The binder covers a mostly helical face of its target, where greasy side chains and small alanines sit among serines, arginines and acids. One short strand and a few loop residues complete the patch. The target is the bacterial ribonuclease VapC, the toxin half of a toxin–antitoxin pair. Structures and binding effects alike are computed here; none has been measured.

Target sequence: MHSRVASLHARQVTGERVSPALVDTDILINFLRGRESARAFLAALSDQETPHVSVVSVAELYAGMRPSEEVATRDLIDCMVVLPITSEIAELAGRLKQETKGYALELDDCFIAATALIHSLRLATKNTRHYPFEDLDVTSPGNL

Starting binder sequence: MTDELRRIKLLLMIELGIENYDGSSTAEDIEEALERVNEEDGTNYTIEELEESGIFEDFFERYRRLKREEAQ

Here is the predicted structure of the unmutated complex.
């Protein structure tokens, strides 16, 4: 109840529309593993708009899933808007990788960041340290 | 409308929780979860409408099996 009212007031005050979320792999893994905090966070992200997911996260989910998780994994992905890696996203991901030298920032993280930037989405993740990009709007359970 | 249906299906999956979604749910649990999603969103979707939209195929087959077992 309060989340819908707070969301509406935030939009009215700032004049900005709330962008759909691109949901990072860690949120989805934790949801599929029954973590209540991820369940609550995903519920909040889904309140007004269908969340998006990168094909990179789809691949990571299938690579790491337990045999018993396959049906739920497929159904979860089917309920989201799946975004492919385009040439534009790949080029930006490569540039982001160059800009963040020195940290253990994987190319997969750069693909996800680039996807969010190109599509003007908010990136939802539990690990905001992985995304130190100036123009990227990052949200986490503590920020909702 | 397609995005709304996806969101409602996702909210149903969230409402049931993974442990209930994967096989412990009764048909009544599923129906009650949809009622709660409908109430929160101000919608009136039925299981039949969600099934006809074309995703959650294994989930809806499970629901239909549970209903058949209840009728016996």
């Amino acid at each position: 109840m309060h989340s819908r009212v707070a969301s509406l007031h935030a939009r009215q005050v700032t004049g900005e529309r709330v962008s759909p979320a691109l949901v990072d792999t860690d949120i989805l893994i934790n949801f599929l593993r029954g973590r209540e905090s991820a369940r609550a966070f995903l519920a909040a992200l889904s309140d007004q708009e269908t969340p998006h997911v990168s094909v990179v996260s789809v691949a990571e989910l299938y690579a790491g899933m337990r045999p018993s998780e396959e049906v739920a994994t497929r159904d979860l992905i089917d309920c989201m808007v799946v975004l492919p890696i385009t040439s534009e996203i790949a080029e930006l991901a490569g540039r982001l990788k160059q800009e963040t030298k020195g940290y253990a920032l994987e190319l997969d993280d750069c693909f996800i960041a680039a996807t969010a930037l190109i599509h003007s989405l908010r990136l939802a993740t539990k690990n905001t340290r992985h995304y130190p990009f100036e123009d990227l709007d990052v949200t986490s359970p503590g920020n909702l | 409308m397609t995005d709304e249906l996806r969101r409602i299906k996702l909210l149903l999956m969230i409402e049931l929780g993974i442990e209930n979604y994967d096989g412990s749910s009764t048909a009544e649990d599923i129906e009650e979860a949809l009622e709660r999603v409908n109430e929160e969103d101000g919608t009136n979707y039925t299981i039949e409408e969600l099934e006809e939209s074309g995703i959650f195929e294994d989930f809806f087959e499970r629901y239909r099996r549970l209903k058949r077992e209840e009728a016996q």

The starting binder is a 72-residue chain of helices, and its first helix does most of the work. There the binder's I14 packs on the target's F31, L42 and A43, M13 on A72, D75 and L76, and L10 on P51 and C79. The binder's R6 packs on T50 and C79, K9 on C79, and R7 hydrogen-bonds to the backbone of D47. On the second helix, I18 packs on F31 and L32, and Y21 hydrogen-bonds to D75. Further along, the binder's D58 forms a salt bridge with the target's R74.

This starting design is the first template. A variant replaces it only if its predicted binding is better.

## Variant 1: R6→W/I14→K

Is binding to the target enhanced by the R6→W/I14→K variant?

Prediction: No, diminished, and by a large margin. The template stays.

Both changes are on the binder's first helix. I14 packs on the target's F31, L42 and A43, and its backbone hydrogen-bonds to R39. K14 loses L42 and that hydrogen bond, and rests against R39 instead. W6 swaps T50 for D78 while keeping C79. A likely reason is that lysine brings a positive charge to a greasy pocket, beside a target arginine. The two changes came together, so their shares cannot be separated.

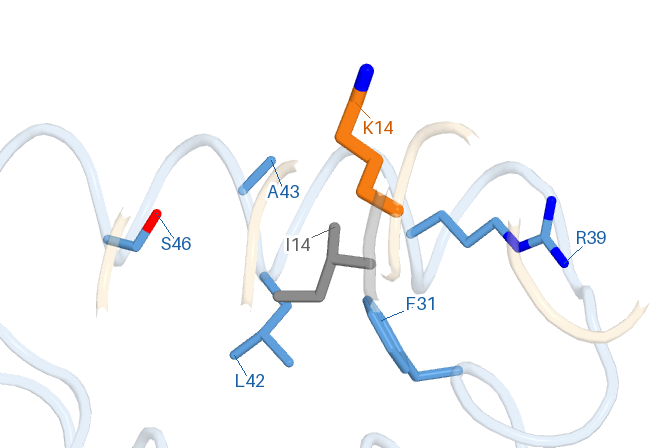
Close-up of I14→K, with the old side chain gray, the new one orange and the target's F31, R39, L42, A43 and S46 blue. Here and below, any dashes link polar atoms that lie close in one sampled model; the text follows the consensus of the predictions, so the two can differ.

## Variant 2: I14→K/I55→L

If I14→K/I55→L were made, would binding to the target suffer?

Prediction: Yes, binding would suffer. The template is unchanged.

The binder's I55 is a loop residue that only grazes the target's D78, and L55 does the same. The visible difference is at position 14, where K14 keeps R39 and A43 but loses F31, L42 and the backbone hydrogen bond to R39. Since the loop contact hardly changes, the lysine is the likelier cause: a charged side chain replaces a greasy one among greasy neighbors.

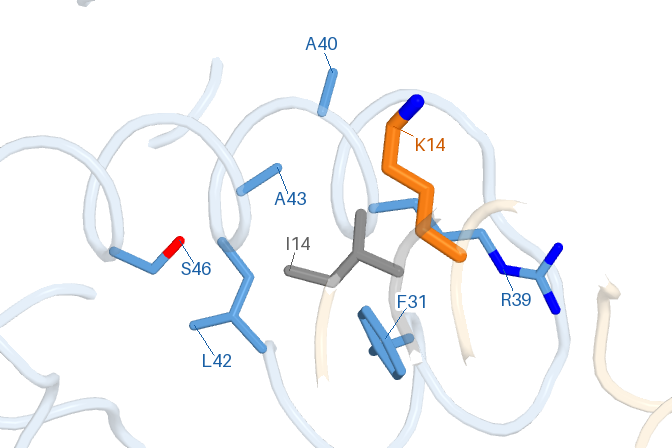
Close-up of I14→K, with the target's F31, R39, A40, L42, A43 and S46.

## Variant 3: M13→Q/I14→H/L16→F/E40→D

So if I introduce M13→Q/I14→H/L16→F/E40→D, does binding go down?

Prediction: Yes, it drops. The template stays in place.

The binder is now modelled in a different place on the target. H14 hydrogen-bonds to the target's D24, packs on D26 and H130, and bonds through its backbone to N127. Q13 merely grazes A104, E106 and H130, while D40 forms a salt bridge with R35. Position 16 has no steady contact before or after. Perhaps two polar side chains in place of M13 and I14 weaken the binder's hold on the original greasy patch, though four changes were made at once.

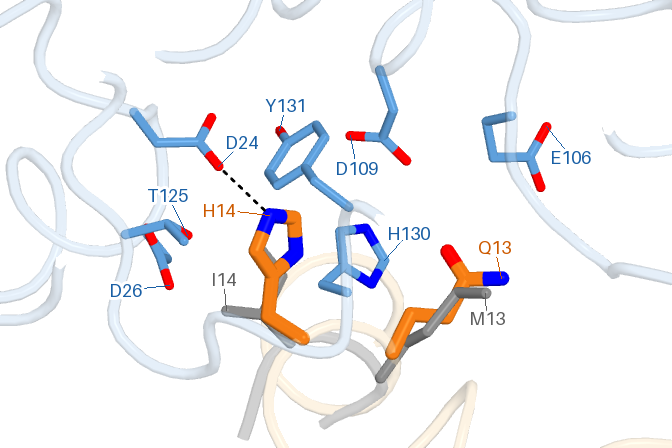
Close-up of I14→H and M13→Q, the old binder laid onto the new pose, with the target's D24, D26, E106, D109, T125, H130 and Y131.

## Variant 4: D3→F/R6→P/D22→F/I55→R

Is binding to the target enhanced by the D3→F/R6→P/D22→F/I55→R variant?

Prediction: No, much diminished. The template carries on.

In the template, the binder's R6 packs on the target's T50 and C79, while D3, D22 and I55 only brush T50, A72 and D78. The variant's placement on the target is too uncertain for its new contacts to be read. One plausible factor is P6, because proline tends to disrupt a helix and this one carries most of the interface. The other three changes may contribute as well.

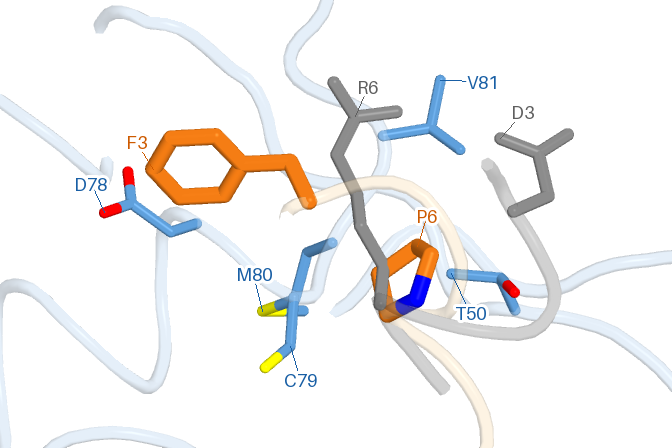
Close-up of R6→P and D3→F, with the target's T50, D78, C79, M80 and V81.

## Variant 5: K9→R/L10→Y/I14→H/D41→E

If K9→R/L10→Y/I14→H/D41→E were made, would binding to the target suffer?

Prediction: Yes, binding would suffer badly. The template remains.

The binder again moves to another part of the target, where it finds plenty of polar contacts. R9 forms a salt bridge with E106, and E41 forms one with R33. Y10 packs on T25, D26 and I29 and hydrogen-bonds to the backbone of D26. H14 hydrogen-bonds to D26, D109 and H130. What disappears is the greasy packing of L10 on P51 and C79, and of I14 on F31, L42 and A43. The new polar contacts probably do not repay that loss.

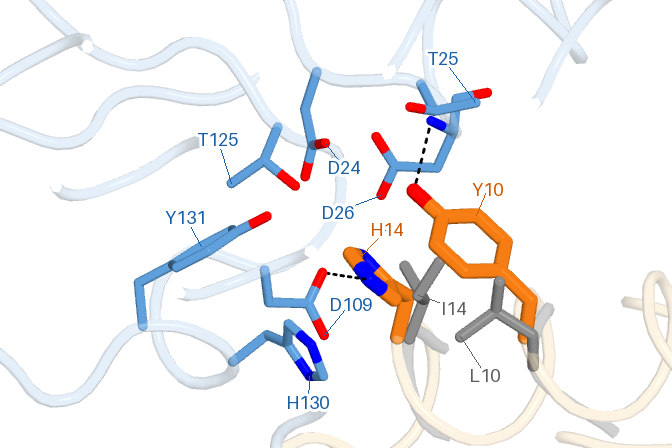
Close-up of I14→H and L10→Y, the old binder laid onto the new pose, with the target's D24, T25, D26, D109, T125, H130 and Y131.

## Variant 6: R6→V/L10→W/I14→M/Y21→I

So if I introduce R6→V/L10→W/I14→M/Y21→I, does binding go down?

Prediction: Yes, it drops a long way. The template holds its place.

Most contacts survive or even grow. V6 still packs on the target's T50 and C79, and M14 keeps everything I14 had. W10 spreads over L42, S46, P51, L76, C79 and M80, and hydrogen-bonds to S46. At position 21, however, Y21's hydrogen bond to D75 is gone, and I21 packs on L32 and A72 instead. That lost polar partner may matter, but the contacts do not account for so large a fall.

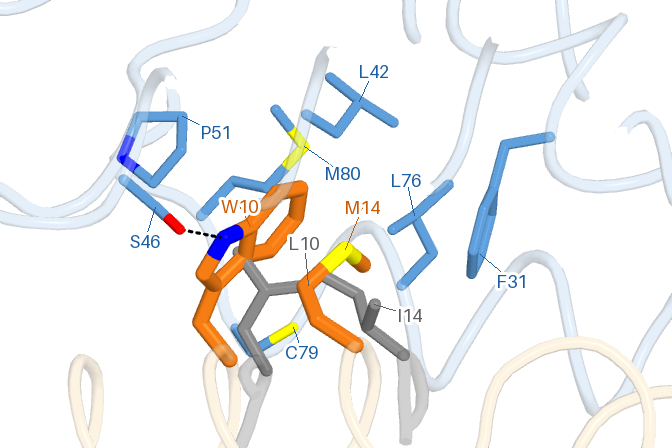
Close-up of L10→W and I14→M, with the target's F31, L42, S46, P51, L76, C79 and M80.

## Variant 7: R6→Q/Y21→L

Is binding to the target enhanced by the R6→Q/Y21→L variant?

Prediction: No, diminished. The template is kept.

Q6 holds on to the target's T50 and C79, and its side chain adds hydrogen bonds to the backbone of D78 and M80. L21 has no steady contact at all, whereas Y21 packed on D75 and hydrogen-bonded to it. Leucine cannot make that hydrogen bond, which fits the result, although the loss of arginine's charge at position 6 may also count.

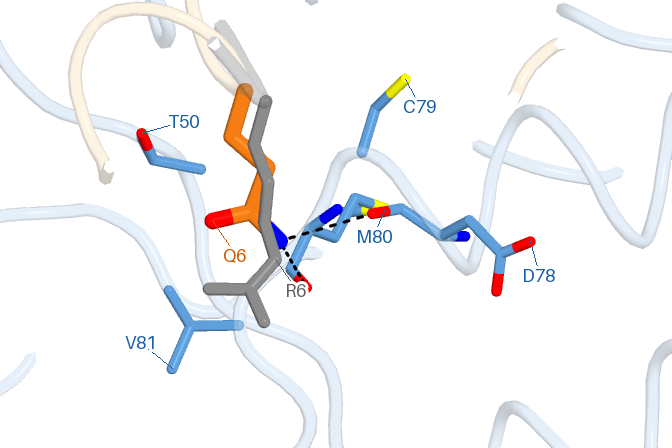
Close-up of R6→Q, with the target's T50, D78, C79, M80 and V81.

## Variant 8: D22→Q/F56→G

If D22→Q/F56→G were made, would binding to the target suffer?

Prediction: No, binding would actually improve, and by a large margin. This variant becomes the new template.

The binder's D22, on the second helix, barely reaches the target's A72; Q22 packs on it. F56, in a loop, has no steady contact, and G56 just grazes D75. Elsewhere, R7 gains T50, L11 gains S46 and I14 gains R39. Glutamine is longer than aspartate and uncharged, which may suit a spot beside an alanine. These contact gains are small next to the predicted effect, and the two changes cannot be told apart.

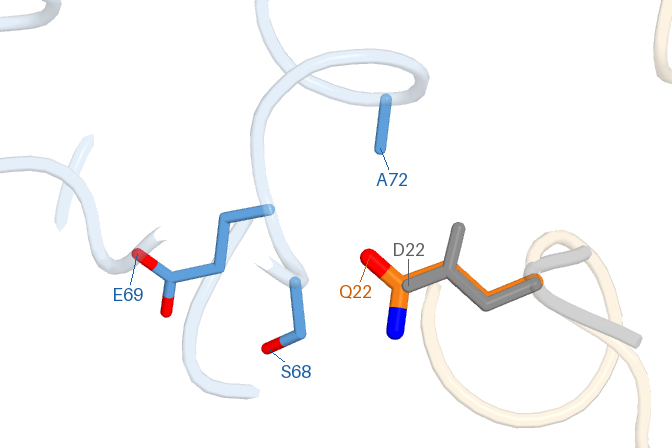
Close-up of D22→Q, with the target's S68, E69 and A72.

## Variant 9: I14→M/Y21→I

So if I introduce I14→M/Y21→I, does binding go down?

Prediction: Yes, it drops sharply. The template from variant 8 stays.

M14 reproduces all of I14's contacts: the target's F31, R39, L42 and A43, plus the backbone hydrogen bond to R39. I21 is another matter, since it only touches F31 lightly and gives up the hydrogen bond to D75. The binder's unchanged M13 also loses F31 and A72. Losing the tyrosine's polar contact is the likelier cause, but M14 could still fit less well than its contacts suggest.

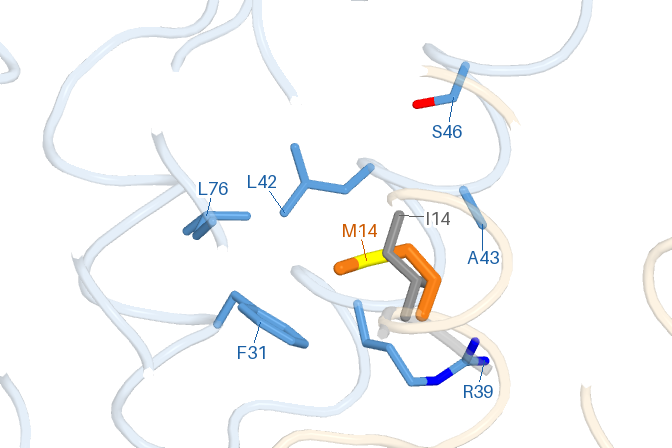
Close-up of I14→M, with the target's F31, R39, L42, A43, S46 and L76.

## Variant 10: K9→V/E15→D/Y21→R/Q22→Y

Is binding to the target enhanced by the K9→V/E15→D/Y21→R/Q22→Y variant?

Prediction: No, greatly diminished. The template does not change.

V9 still packs on the target's C79, and D15 grazes R39 just as E15 did. R21 has no steady contact, so Y21's hold on D75 is lost. Next door, Y22 packs on V71 and A72 and makes its own hydrogen bond to D75. Even so, the binder's M13 loses F31 and A72. A tyrosine one position along apparently does not make up for the lost one, though four changes share the result.

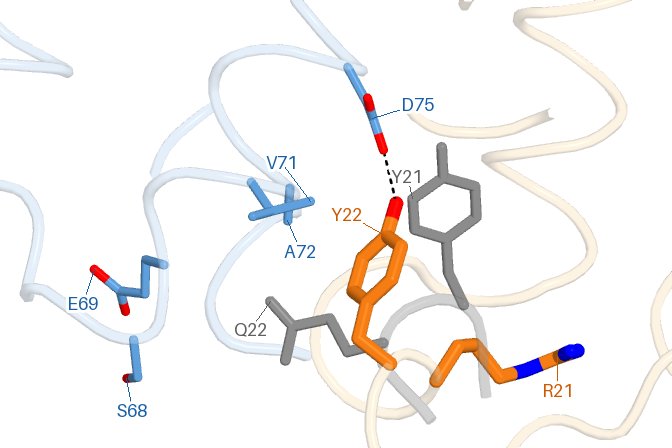
Close-up of Q22→Y and Y21→R, with the target's S68, E69, V71, A72 and D75.

## Variant 11: R7→Y/L11→Y/G17→L/Q22→E

If R7→Y/L11→Y/G17→L/Q22→E were made, would binding to the target suffer?

Prediction: Yes, binding would suffer heavily. The template is retained.

In the template, the binder's R7 hydrogen-bonds to the backbone of the target's S46 and D47 and packs on Q48, E49 and T50. L11 packs on S46, Q22 packs on A72, and G17 barely meets R39. No reliable placement emerges for the variant, so its contacts cannot be compared. Replacing R7 removes a positive charge from beside the acids D47 and E49, which may be part of the reason.

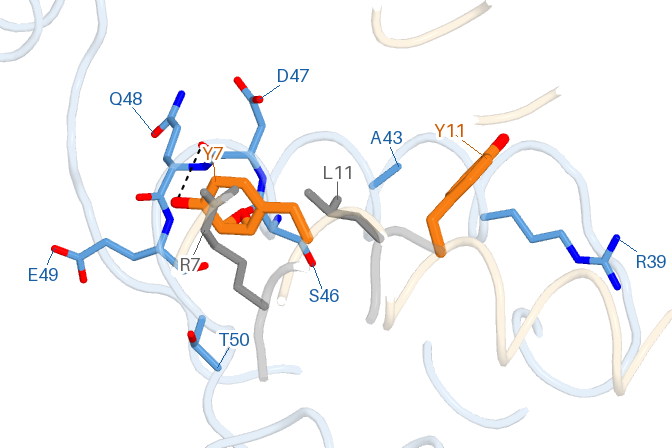
Close-up of R7→Y and L11→Y, with the target's R39, A43, S46, D47, Q48, E49 and T50.

## Variant 12: D3→L/K9→F/D58→E/F60→Y

So if I introduce D3→L/K9→F/D58→E/F60→Y, does binding go down?

Prediction: No, it goes up. This variant is the new template.

The binder's D3 gives up a backbone hydrogen bond to the target's T50, and L3 packs on T50 instead. F9 packs on C79, as K9 did. E58 packs on V71 and forms a salt bridge with R74, although it also lies near the like-charged D75. Position 60 has no steady contact either way, and the unchanged I55 now packs on D75. The longer acid at position 58 may help by reaching R74, but the gain belongs to the four changes together.

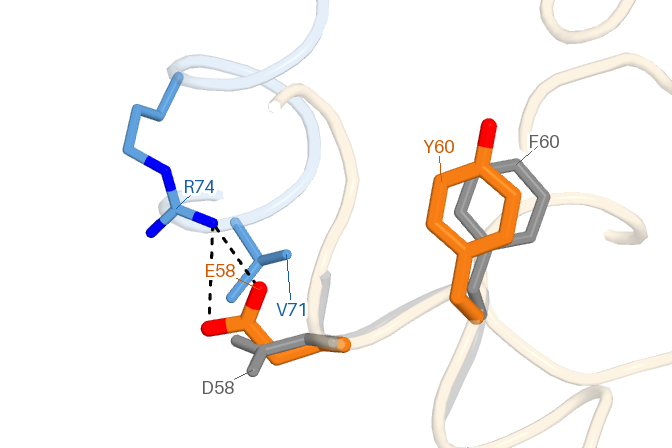
Close-up of D58→E and F60→Y, with the target's V71 and R74.

## Variant 13: D41→N/S53→E

Is binding to the target enhanced by the D41→N/S53→E variant?

Prediction: No, essentially unaltered. The template stays as it is.

The binder's D41 sits near the target's D47, acid facing acid. N41 removes that clash of charge but barely touches D47. Position 53 has no steady contact before or after. Any relief from the repulsion is probably small, or offset by the other change.

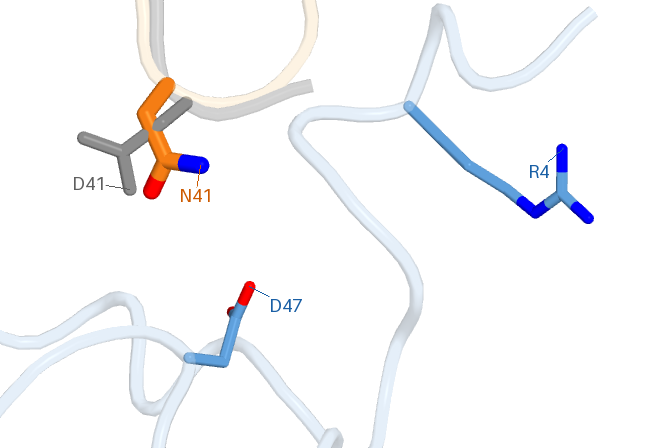
Close-up of D41→N, with the target's R4 and D47.

## Variant 14: L10→I/I14→E/E15→Y/D41→E

If L10→I/I14→E/E15→Y/D41→E were made, would binding to the target suffer?

Prediction: Yes, binding would suffer greatly. The template is unchanged.

The binder shifts on the surface. E14 keeps the target's F31 and R39 but loses L42, A43 and the backbone hydrogen bond to R39. I10 trades P51 for F31 and L42 while keeping C79. Y15 and E41 have no steady contacts, and R7 loses its hydrogen bonds to the backbone of S46 and D47. Glutamate sits near an arginine here, yet its charge probably suits the greasy neighbors poorly.

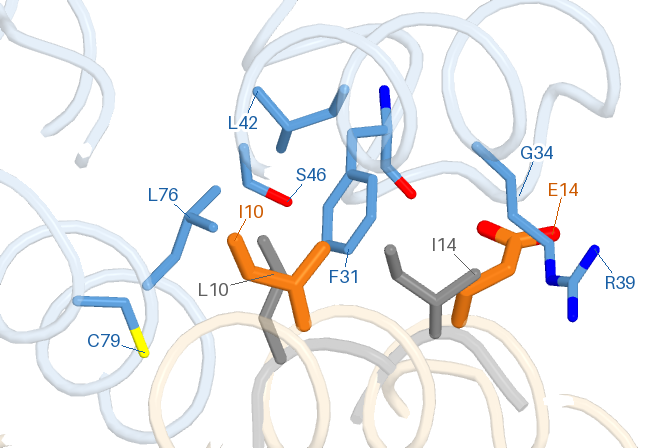
Close-up of I14→E and L10→I, the old binder laid onto the new pose, with the target's F31, G34, R39, L42, S46, L76 and C79.

## Variant 15: R7→Y/I14→E/G17→E/D41→Q

So if I introduce R7→Y/I14→E/G17→E/D41→Q, does binding go down?

Prediction: Yes, it drops by a large amount. The template is kept.

At stake are R7's hydrogen bonds to the backbone of the target's S46 and D47, and I14's packing on F31, R39, L42 and A43. The binder's G17 and D41 contribute little in the template. The variant has no trustworthy placement, so its new contacts say nothing. Losing a positive charge near D47 and E49 while putting a negative one among greasy residues is a plausible cause.

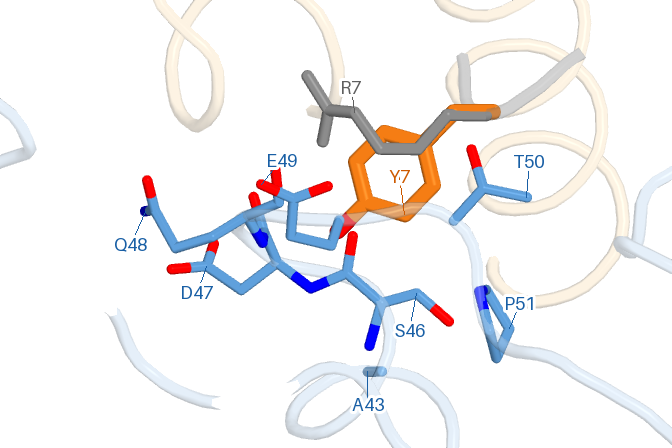
Close-up of R7→Y, the variant laid onto the earlier design's pose, with the target's A43, S46, D47, Q48, E49, T50 and P51.

## Variant 16: R7→H/M13→Y/G17→W/E58→Y

Is binding to the target enhanced by the R7→H/M13→Y/G17→W/E58→Y variant?

Prediction: No, strongly diminished. The template remains.

H7 keeps the hydrogen bond to the backbone of the target's S46 and the packing on E49, but loses D47 and T50. Y13 still packs on F31 and L76, and hydrogen-bonds to the backbone of A72. W17 packs on R39. Y58 stays on V71 without the salt bridge to R74. Losing charged partners at positions 7 and 58 may outweigh the added aromatic contact, though no single change can be blamed.

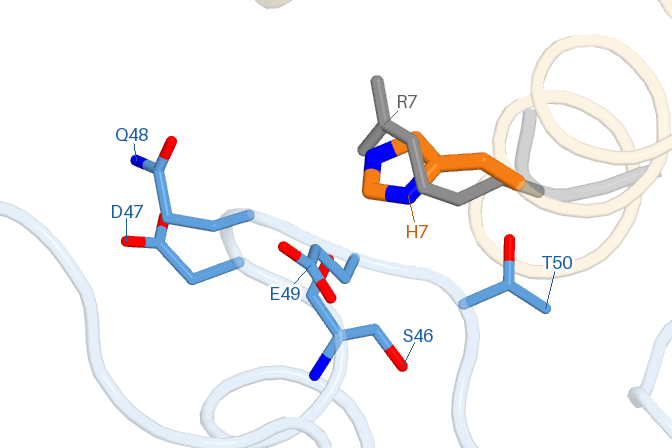
Close-up of R7→H, with the target's S46, D47, Q48, E49 and T50.

## Variant 17: L3→Y/L10→G/L11→Q/E15→K

If L3→Y/L10→G/L11→Q/E15→K were made, would binding to the target suffer?

Prediction: Yes, binding would suffer severely. The template stands.

Y3 packs on the target's V81 and makes a backbone hydrogen bond to T50. Q11 hydrogen-bonds to the backbone of S46, and K15 grazes R39 as E15 did. G10, by contrast, barely meets C79, where L10 packed on both P51 and C79. Glycine has no side chain to fill that space, which probably hurts, but the other changes may add to the loss.

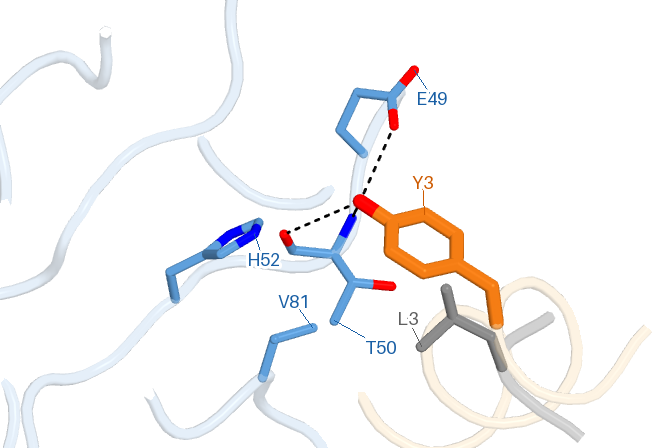
Close-up of L3→Y, with the target's E49, T50, H52 and V81.

## The final design

The best predicted design is the template set by variant 12, which also carries the changes from variant 8. Its predicted binding is far better than the starting binder's.

Final binder sequence: MTLELRRIFLLLMIELGIENYQGSSTAEDIEEALERVNEEDGTNYTIEELEESGIGEEFYERYRRLKREEAQ

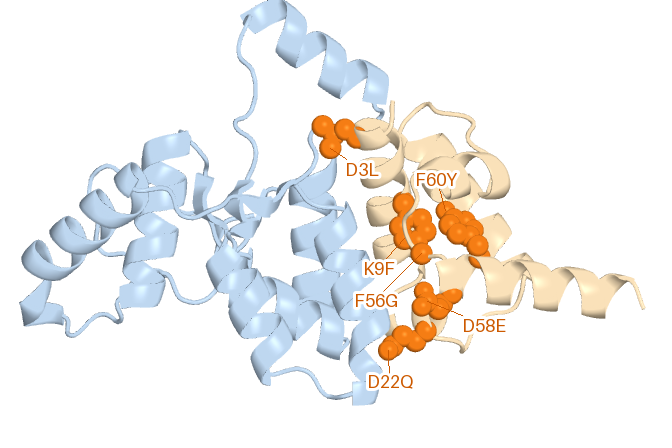
The whole final complex, with the target pale blue, the binder pale orange and the side chains that differ from the start shown as orange spheres.

## What this target wants from a binder

The predictions favor a first helix with a greasy face. Position 14 lies against the target's F31, L42 and A43, and isoleucine is the best choice tried. Lysine, histidine and glutamate all appear in weaker variants, and so does methionine, even though it keeps the same contacts. Position 10 favors leucine against P51 and C79; tyrosine, tryptophan, isoleucine and glycine all accompany losses. Methionine at position 13 also outlasts glutamine and tyrosine.

Around that greasy strip, polar groups seem to need particular partners. Arginine at position 7 suits the backbone of S46 and D47 with E49 nearby, and neither tyrosine nor histidine replaces it successfully. Tyrosine at position 21 pairs with D75, and every variant with isoleucine, leucine or arginine there is predicted to be weaker. Glutamate at position 58 can reach R74, though D75 is close enough to temper the benefit.

Leucine at position 3, phenylalanine at position 9 and glutamine at position 22 all arrived in improved variants, but always with other changes, so their individual worth is unproven. Position 41 looks tolerant, at least of asparagine.

The things to avoid are charge in the pocket around position 14, an empty space at position 10, and the loss of the polar partners at positions 7 and 21. Extra contacts alone are a poor guide: several variants gained them and were still predicted to bind less well.